Q: How does a binder grip a surface made largely of small side chains? This site on Protein YffB, from Burkholderiales, offers alanines and threonines among a few leucines, valines and a proline, with little charge to pair with.

The target sequence is: MKLYGIPNCDSVKKARAALTERGLAHEFHDFKKAGVPESHLDAWLAAAGWEVLLNRKGTSWRALPEATRDAVVDAATARAAMLLQASLIKRPVIEWPDGCITVGLDALR

The starting minibinder is: GKPSSRFFRRIYKIVQKLKEKAESKGLGDEAYEKFVNKEVDKAIKKFVEKEIGPESEEQREIVREVFKAIFKRMFKELLKSQ

Folding the sequences together gives this model.
């Protein structure tokens, strides 16, 4: 099982604590240190959809010019933005042992 | 429904002109693709500087890449429509 995110993010901290409490070992991919892995991002976009994956609630999204926010309209445009700014990806992204991909904390409830 | 955005209409016009320019050169497939990529990059730079105006250096690259994805999609759609 592998978690992707930014280690100081509250949602990532909560996810990792929940996995530890359940005795579930995981690997962690830090976007800030290792970047956004392109092939995995493509898999996440295919599995969850760009609208689910896109983080619109953070300062990174709000800092973009309005015309640019309006131009993010599909997987290709979202991908272009996410590759350059990992904080535009909702966190954590979880790759489960069965091959399932989930976005955010809801899968750990 | 809602009218089409004038913003996307301007991009479509730019893409149409680039397609016409590329076709007039009678290039083979590899040379055509290389020419199109170069001209798209130039057009994006001009469009972003005139129409969007990035707030910072970091935003400039994000803005360019998002609009590059739009230009490429419109190019593919225009080729598909013949």

A: Such a surface generally calls for close nonpolar packing, with partners for any polar groups that get buried. The starting design, our initial reference, meets it mainly through its third helix. All structures and binding effects here are computed predictions, with no experimental measurement behind them.

Q: In that helix, the binder's Glu58 hydrogen-bonds to target Gln85, and Glu61 rests on target Leu84. What does E58F/E61L do?

A: It is predicted to destabilize the complex. The mutant has no reliable placement on the target, so its contacts are unknown. Phenylalanine cannot keep the hydrogen bond, which may contribute, but either swap could be responsible.

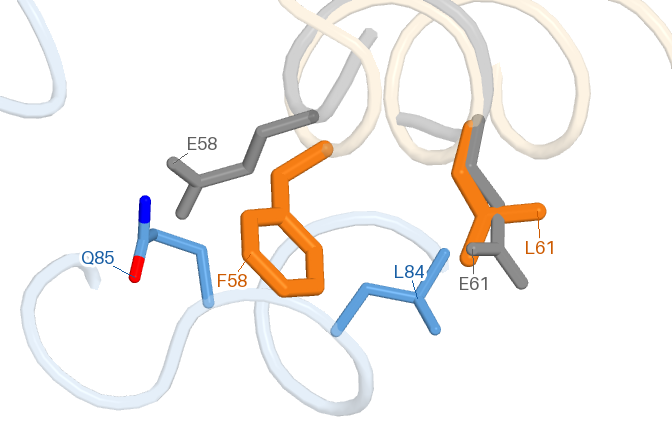
E58F/E61L beside target Leu84 and Gln85, with old side chains gray, new ones orange and target residues blue. Here and below, any dashes link polar atoms that lie close in one sampled model; some don't hold up in repeat predictions, and the text doesn't count them.

Q: What about S4G/I52F? The binder's Ser4, in helix 1, has no steady contact, while Ile52, in helix 2, lies against target Pro65.

A: Predicted affinity falls, and no dependable bound arrangement emerges. Glycine might loosen the first helix, though the two swaps cannot be separated here.

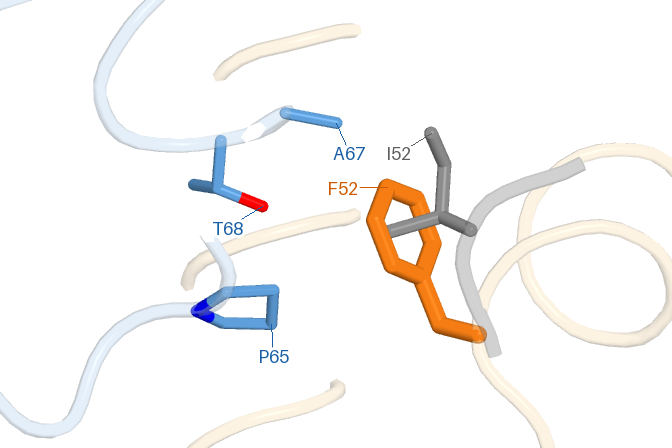
I52F near target Pro65, Ala67 and Thr68.

Q: The binder's Val66 nestles among target Thr68, Ala71, Val72, Thr77 and Ala81, whereas Phe8 has no regular partner. How does F8Y/V66T fare?

A: The modelled interaction gets weaker, with the binder's position uncertain. Threonine is shaped like valine but would put a hydroxyl into a mostly nonpolar patch. That is a plausible cost, although Tyr8 may also matter.

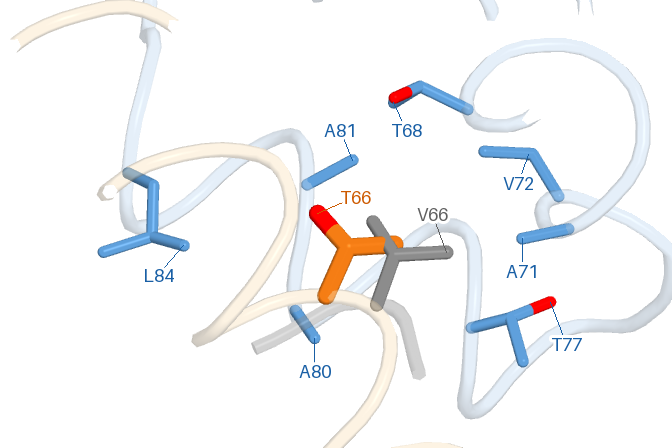
V66T among target Thr68, Ala71, Val72, Thr77 and Ala81.

Q: And P3K/V36A/R73K? Of these binder residues, only Arg73 steadily engages the target, through a salt bridge to Asp74.

A: This mutant is predicted to diminish binding, so the starting design remains the reference. There is no trustworthy structure to explain why. Lysine keeps the positive charge, so the cause may lie with the swaps in helices 1 and 2.

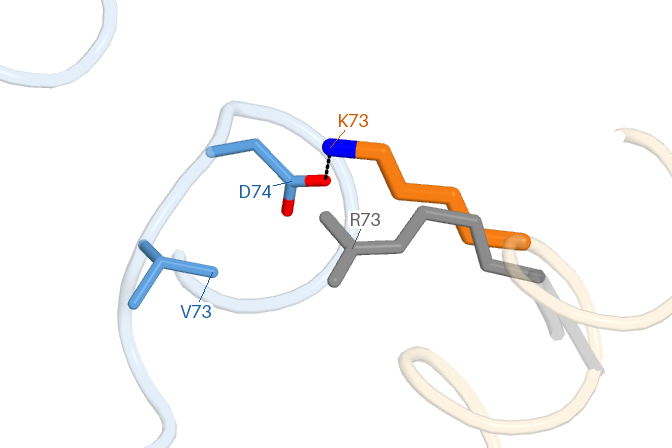
R73K beside target Val73 and Asp74.

Q: The binder's Ile52 and Val63 both touch target Pro65, and Val63 also meets target Thr68. What happens with I52F/V63T?

A: Predicted affinity rises, and this becomes the reference. Phe52 spans target Pro65 and Ala67, Thr63 hydrogen-bonds to target Thr68, and the binder's Ala69 gains contact with target Ala76. A broader ring and a hydroxyl with a partner could both help. Evidently Phe52 can be accommodated, despite its earlier showing alongside S4G.

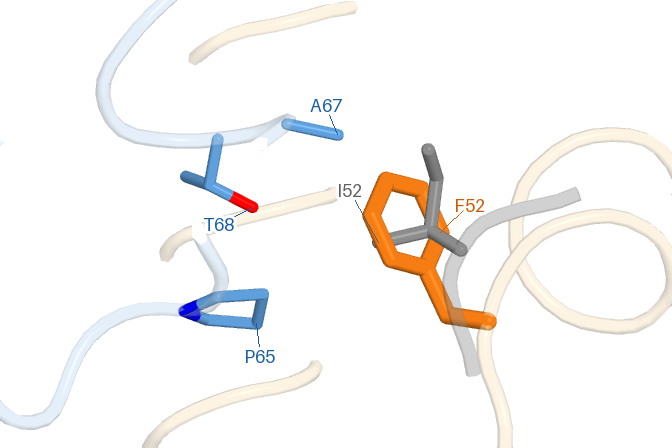
I52F with target Pro65, Ala67 and Thr68.

Q: In this reference, the binder's loop residue Glu55 leans on target Pro65, and Lys80 in helix 3 has no steady contact. What of E55H/K80A?

A: The modelled interaction gets much stronger, and both swaps carry forward. His55 still meets Pro65, while Ala80 stays out of contact. The binder's Ser4 and Phe67 now reach target Ala67, and its Phe8 reaches target Ala71. A largely neutral ring probably suits proline better than a carboxylate does, though K80A may share the credit.

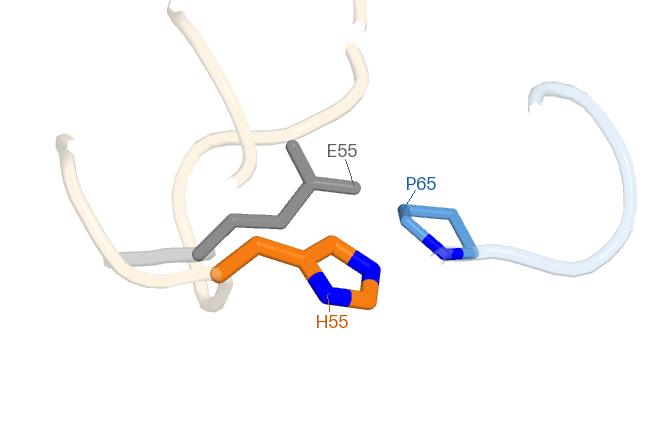
E55H beside target Pro65.

Q: Suppose the swaps are H55D/Q59M. The binder's His55 sits on target Pro65, and Gln59 hydrogen-bonds to the backbone of target Ala63.

A: That pair is predicted to destabilize the complex. Asp55 only grazes Pro65, and Met59 trades the hydrogen bond for packing against target Ala63 and Leu64. The binder's Ser4 and Phe8 lose contacts too. A short acid may cover the proline poorly.

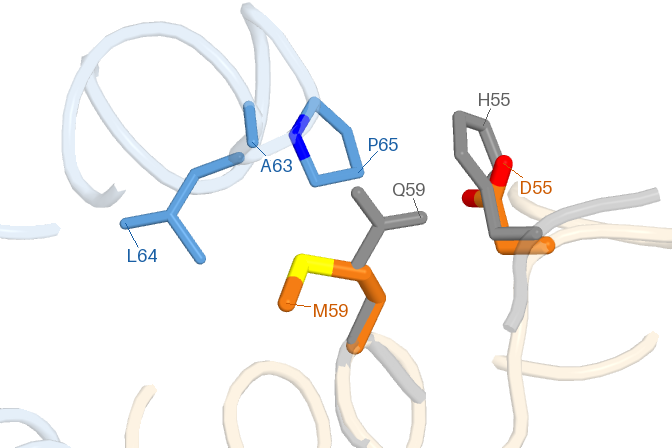
H55D/Q59M near target Ala63, Leu64 and Pro65.

Q: The binder's Ser4 touches target Ala67 and Asp70, hydrogen-bonding to the latter, and Thr63 bonds to target Thr68. What follows from S4H/T63N?

A: Predicted affinity falls sharply, leaving no credible docked structure. Both swaps replace a small hydroxyl-bearing side chain, so disturbed hydrogen-bond geometry is a reasonable guess.

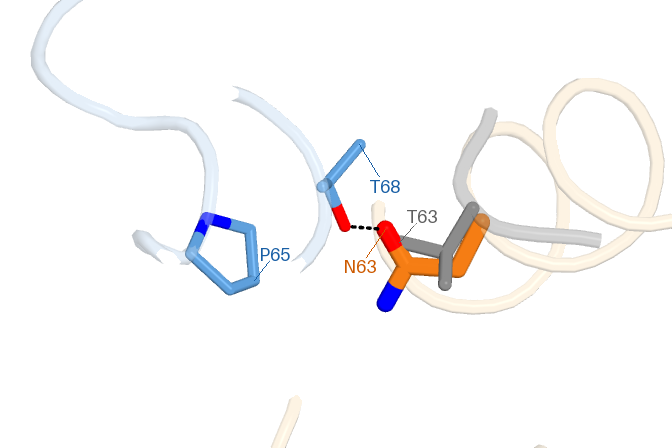
T63N beside target Pro65 and Thr68.

Q: How about F52Y/R73Q? The binder's Phe52 covers target Pro65 and Ala67, while Arg73 by now only brushes target Val73 and Asp74.

A: It is predicted to boost binding and becomes the reference. Tyr52 keeps Pro65 alone, and Gln73 has no steady partner. The binder's Gln59 and Thr63 gain packing on target Ala63 and Thr68 respectively, while its Ser4 and Phe7 lose contacts. Helix 3 may seat better, but these mixed changes offer no clear explanation.

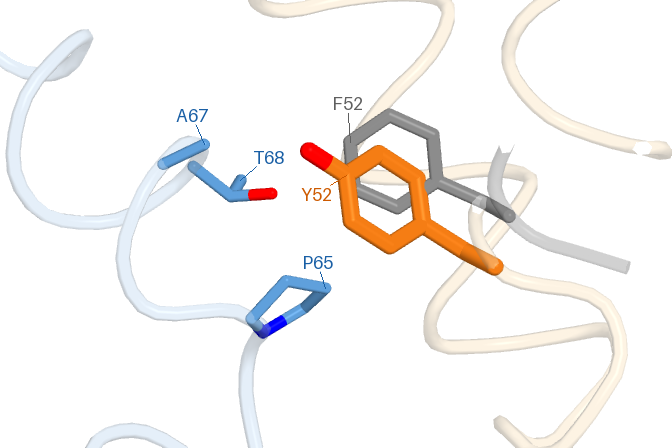
F52Y near target Pro65, Ala67 and Thr68.

Q: Along helix 3, Glu61 and Glu65 lie against target Leu84, and Ala69 against target Thr77. What does E61A/E65Q/A69S give?

A: A much weaker modelled interaction. Gln65 and Ser69 keep those partners, but Ala61 scarcely reaches Leu84, and the binder's Ile70 loses Thr77. Glutamate's methylene groups may supply packing that alanine lacks, though no swap is isolated.

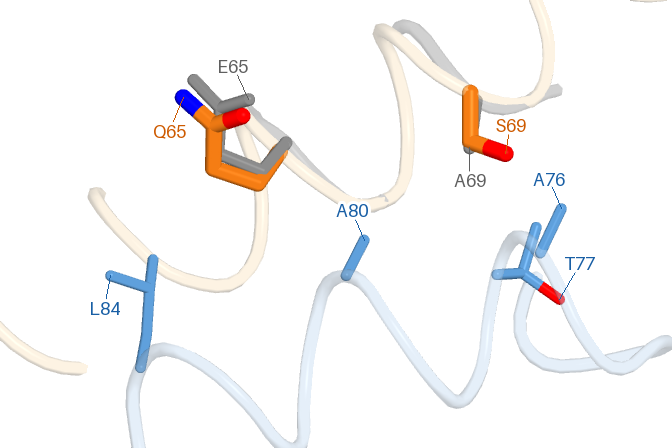
E65Q/A69S with target Ala76, Thr77, Ala80 and Leu84.

Q: And S4W/I70V? The binder's Ser4 now just skims target Ala67, while Ile70 contacts target Ala71 and Thr77.

A: Predicted affinity is about unchanged, and the reference stays. Trp4 settles onto Ala67, while Val70 hardly reaches either partner. A gain may offset a loss, or both may matter little.

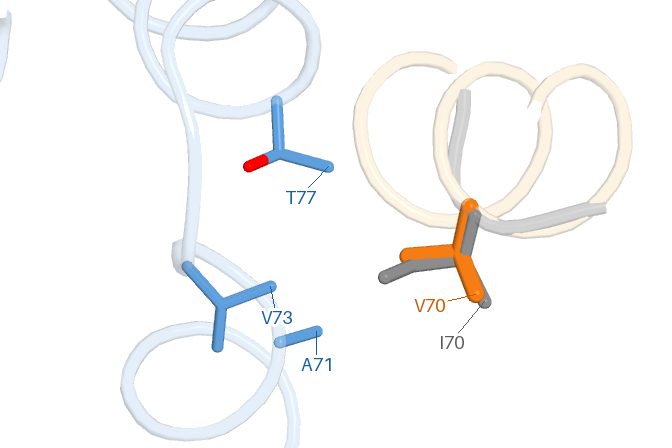
I70V near target Ala71, Val73 and Thr77.

Q: The binder's terminal Gly1 has no steady contact, and His55 rests on target Pro65. What is the effect of G1S/H55E?

A: It is predicted to destabilize the complex greatly, and the bound arrangement is unresolved. Restoring glutamate undoes part of an earlier favorable pair, which suggests that an acid is poorly suited to this loop position.

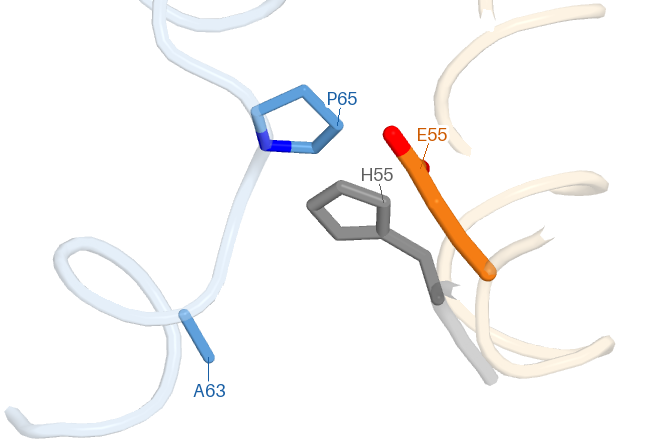
H55E beside target Ala63 and Pro65.

Q: Consider K2G/I62Y/F67K. The binder's Lys2 has no regular partner, Ile62 fits among target Leu64, Ala81 and Leu84, and Phe67 covers target Ala67 and Ala71.

A: The modelled interaction gets far weaker, with no convincing placement. Tyrosine may crowd the space that isoleucine fills, and lysine would bring charge onto alanine methyl groups. Either could hurt, as could glycine in helix 1.

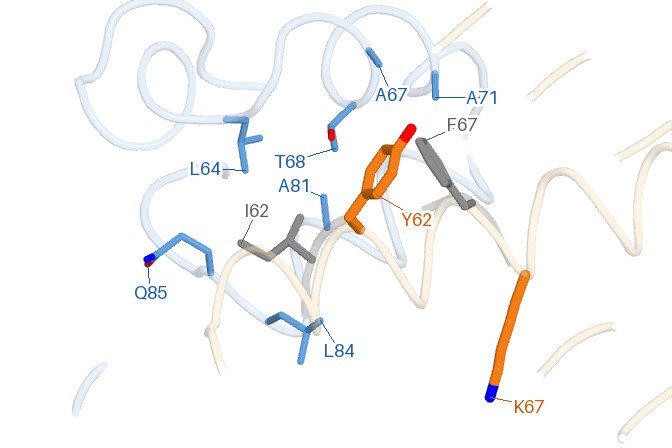
I62Y/F67K laid onto the reference's pose, near target Leu64, Ala67, Ala71, Ala81 and Leu84.

Q: What about F8I/E58K? The binder's Phe8 currently lacks a steady contact, and Glu58 hydrogen-bonds to target Gln85.

A: Predicted affinity falls. Ile8 finds no partner, and Lys58 bonds to the backbone of target Leu84 instead. That bond may be a poor substitute, or Ile8 may alter the binder's own packing.

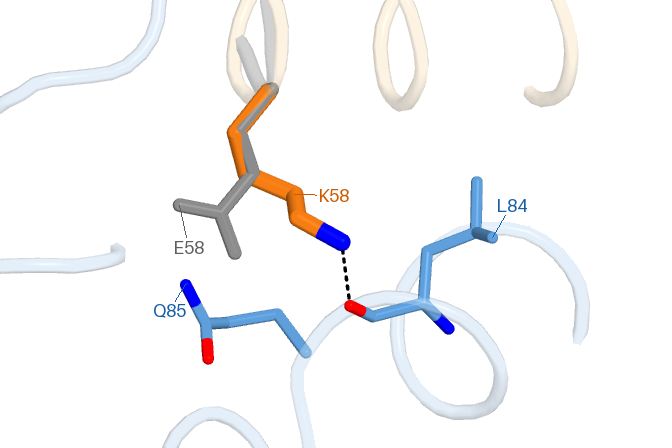
E58K beside target Leu84 and Gln85.

Q: With the binder's Gly1 unengaged and Tyr52 on target Pro65, how does G1S/Y52F do?

A: It is predicted to diminish binding. Ser1 stays free, Phe52 regains target Ala67, and Ser4 meets target Asp70. The binder's Gln59 exchanges packing on target Ala63 and Leu64 for a backbone bond to Ala63 and contact with Pro65. Tyrosine may favor a better seating of Gln59, but the contacts do not settle this.

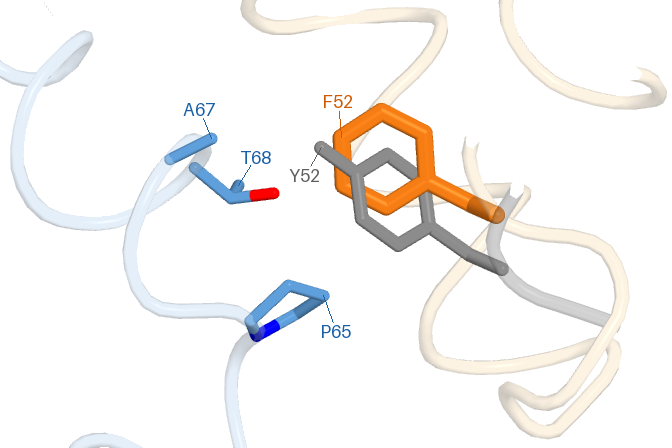
Y52F near target Pro65, Ala67 and Thr68.

Q: None of the binder's Gly1, Tyr12 in helix 1, or Gln73 in helix 3 steadily touches the target. What comes of G1S/Y12L/Q73K?

A: This mutant is predicted to stabilize the complex and becomes the reference. Lys73 forms a salt bridge with target Asp74, Ser1 grazes target Ala67, and Leu12 has no steady contact. The charge pair is the likeliest contributor, though it is not isolated. The result also shifts suspicion away from Ser1 and Lys73 in earlier mutants.

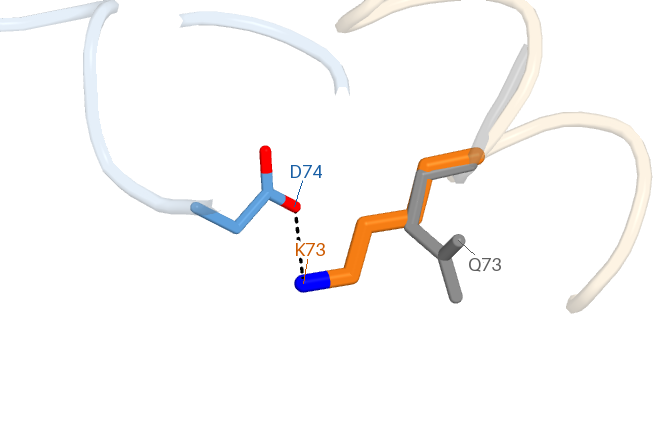
Q73K beside target Asp74.

Q: And L18V/H55E/E61L? The binder's Leu18, in helix 1, has no regular target partner, His55 meets target Pro65, and Glu61 meets target Leu84.

A: Predicted affinity falls steeply. Val18 remains out of contact, Glu55 still touches Pro65, and Leu61 makes only glancing contact with Leu84. The binder's Gln59 again gives up packing for the backbone bond. An acid at 55 is once more suspect, and the greasier leucine at 61 apparently fits less well than glutamate.

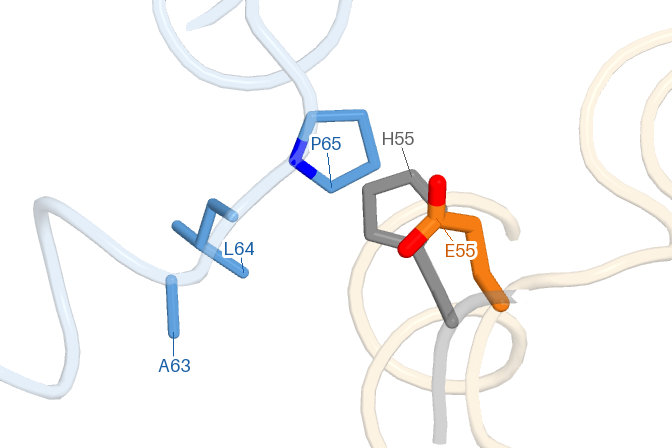
H55E near target Ala63, Leu64 and Pro65.

Q: Which design comes out best overall?

A: The one carrying G1S/Y12L/I52Y/E55H/V63T/R73K/K80A relative to the start. Its modelled interaction is far stronger, and its interface is confidently predicted.

Its sequence is: SKPSSRFFRRILKIVQKLKEKAESKGLGDEAYEKFVNKEVDKAIKKFVEKEYGPHSEEQREITREVFKAIFKKMFKELLASQ

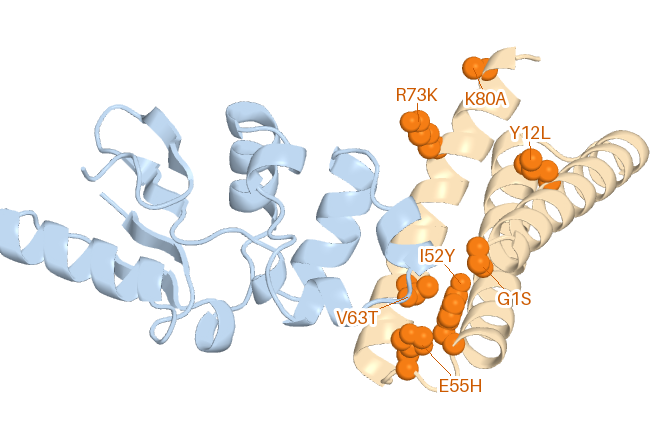
The whole final complex, with the target pale blue, the binder pale orange and side chains that differ from the start as orange spheres.

Q: So what does this target want from a binder?

A: The predictions favor a nonpolar stripe on helix 3, made of Ile62, Val66, Phe67, Ala69 and Ile70, over the target's alanine-rich surface. They also favor rings, Tyr52 and His55, against target Pro65. Polar side chains fit where they have partners: Thr63 with target Thr68, Glu58 with target Gln85, and Lys73 with target Asp74. Long polar side chains also provide packing, with Gln59 on target Ala63 and Leu64, and Glu61 and Glu65 on target Leu84.

On the binder, the predictions argue against an acid at 55, replacing Glu58 or Glu61, extra bulk at 62, and polarity at 66 or 67. Because the swaps come in groups, these preferences are inferences, best supported where they recur, as at 55 and 61.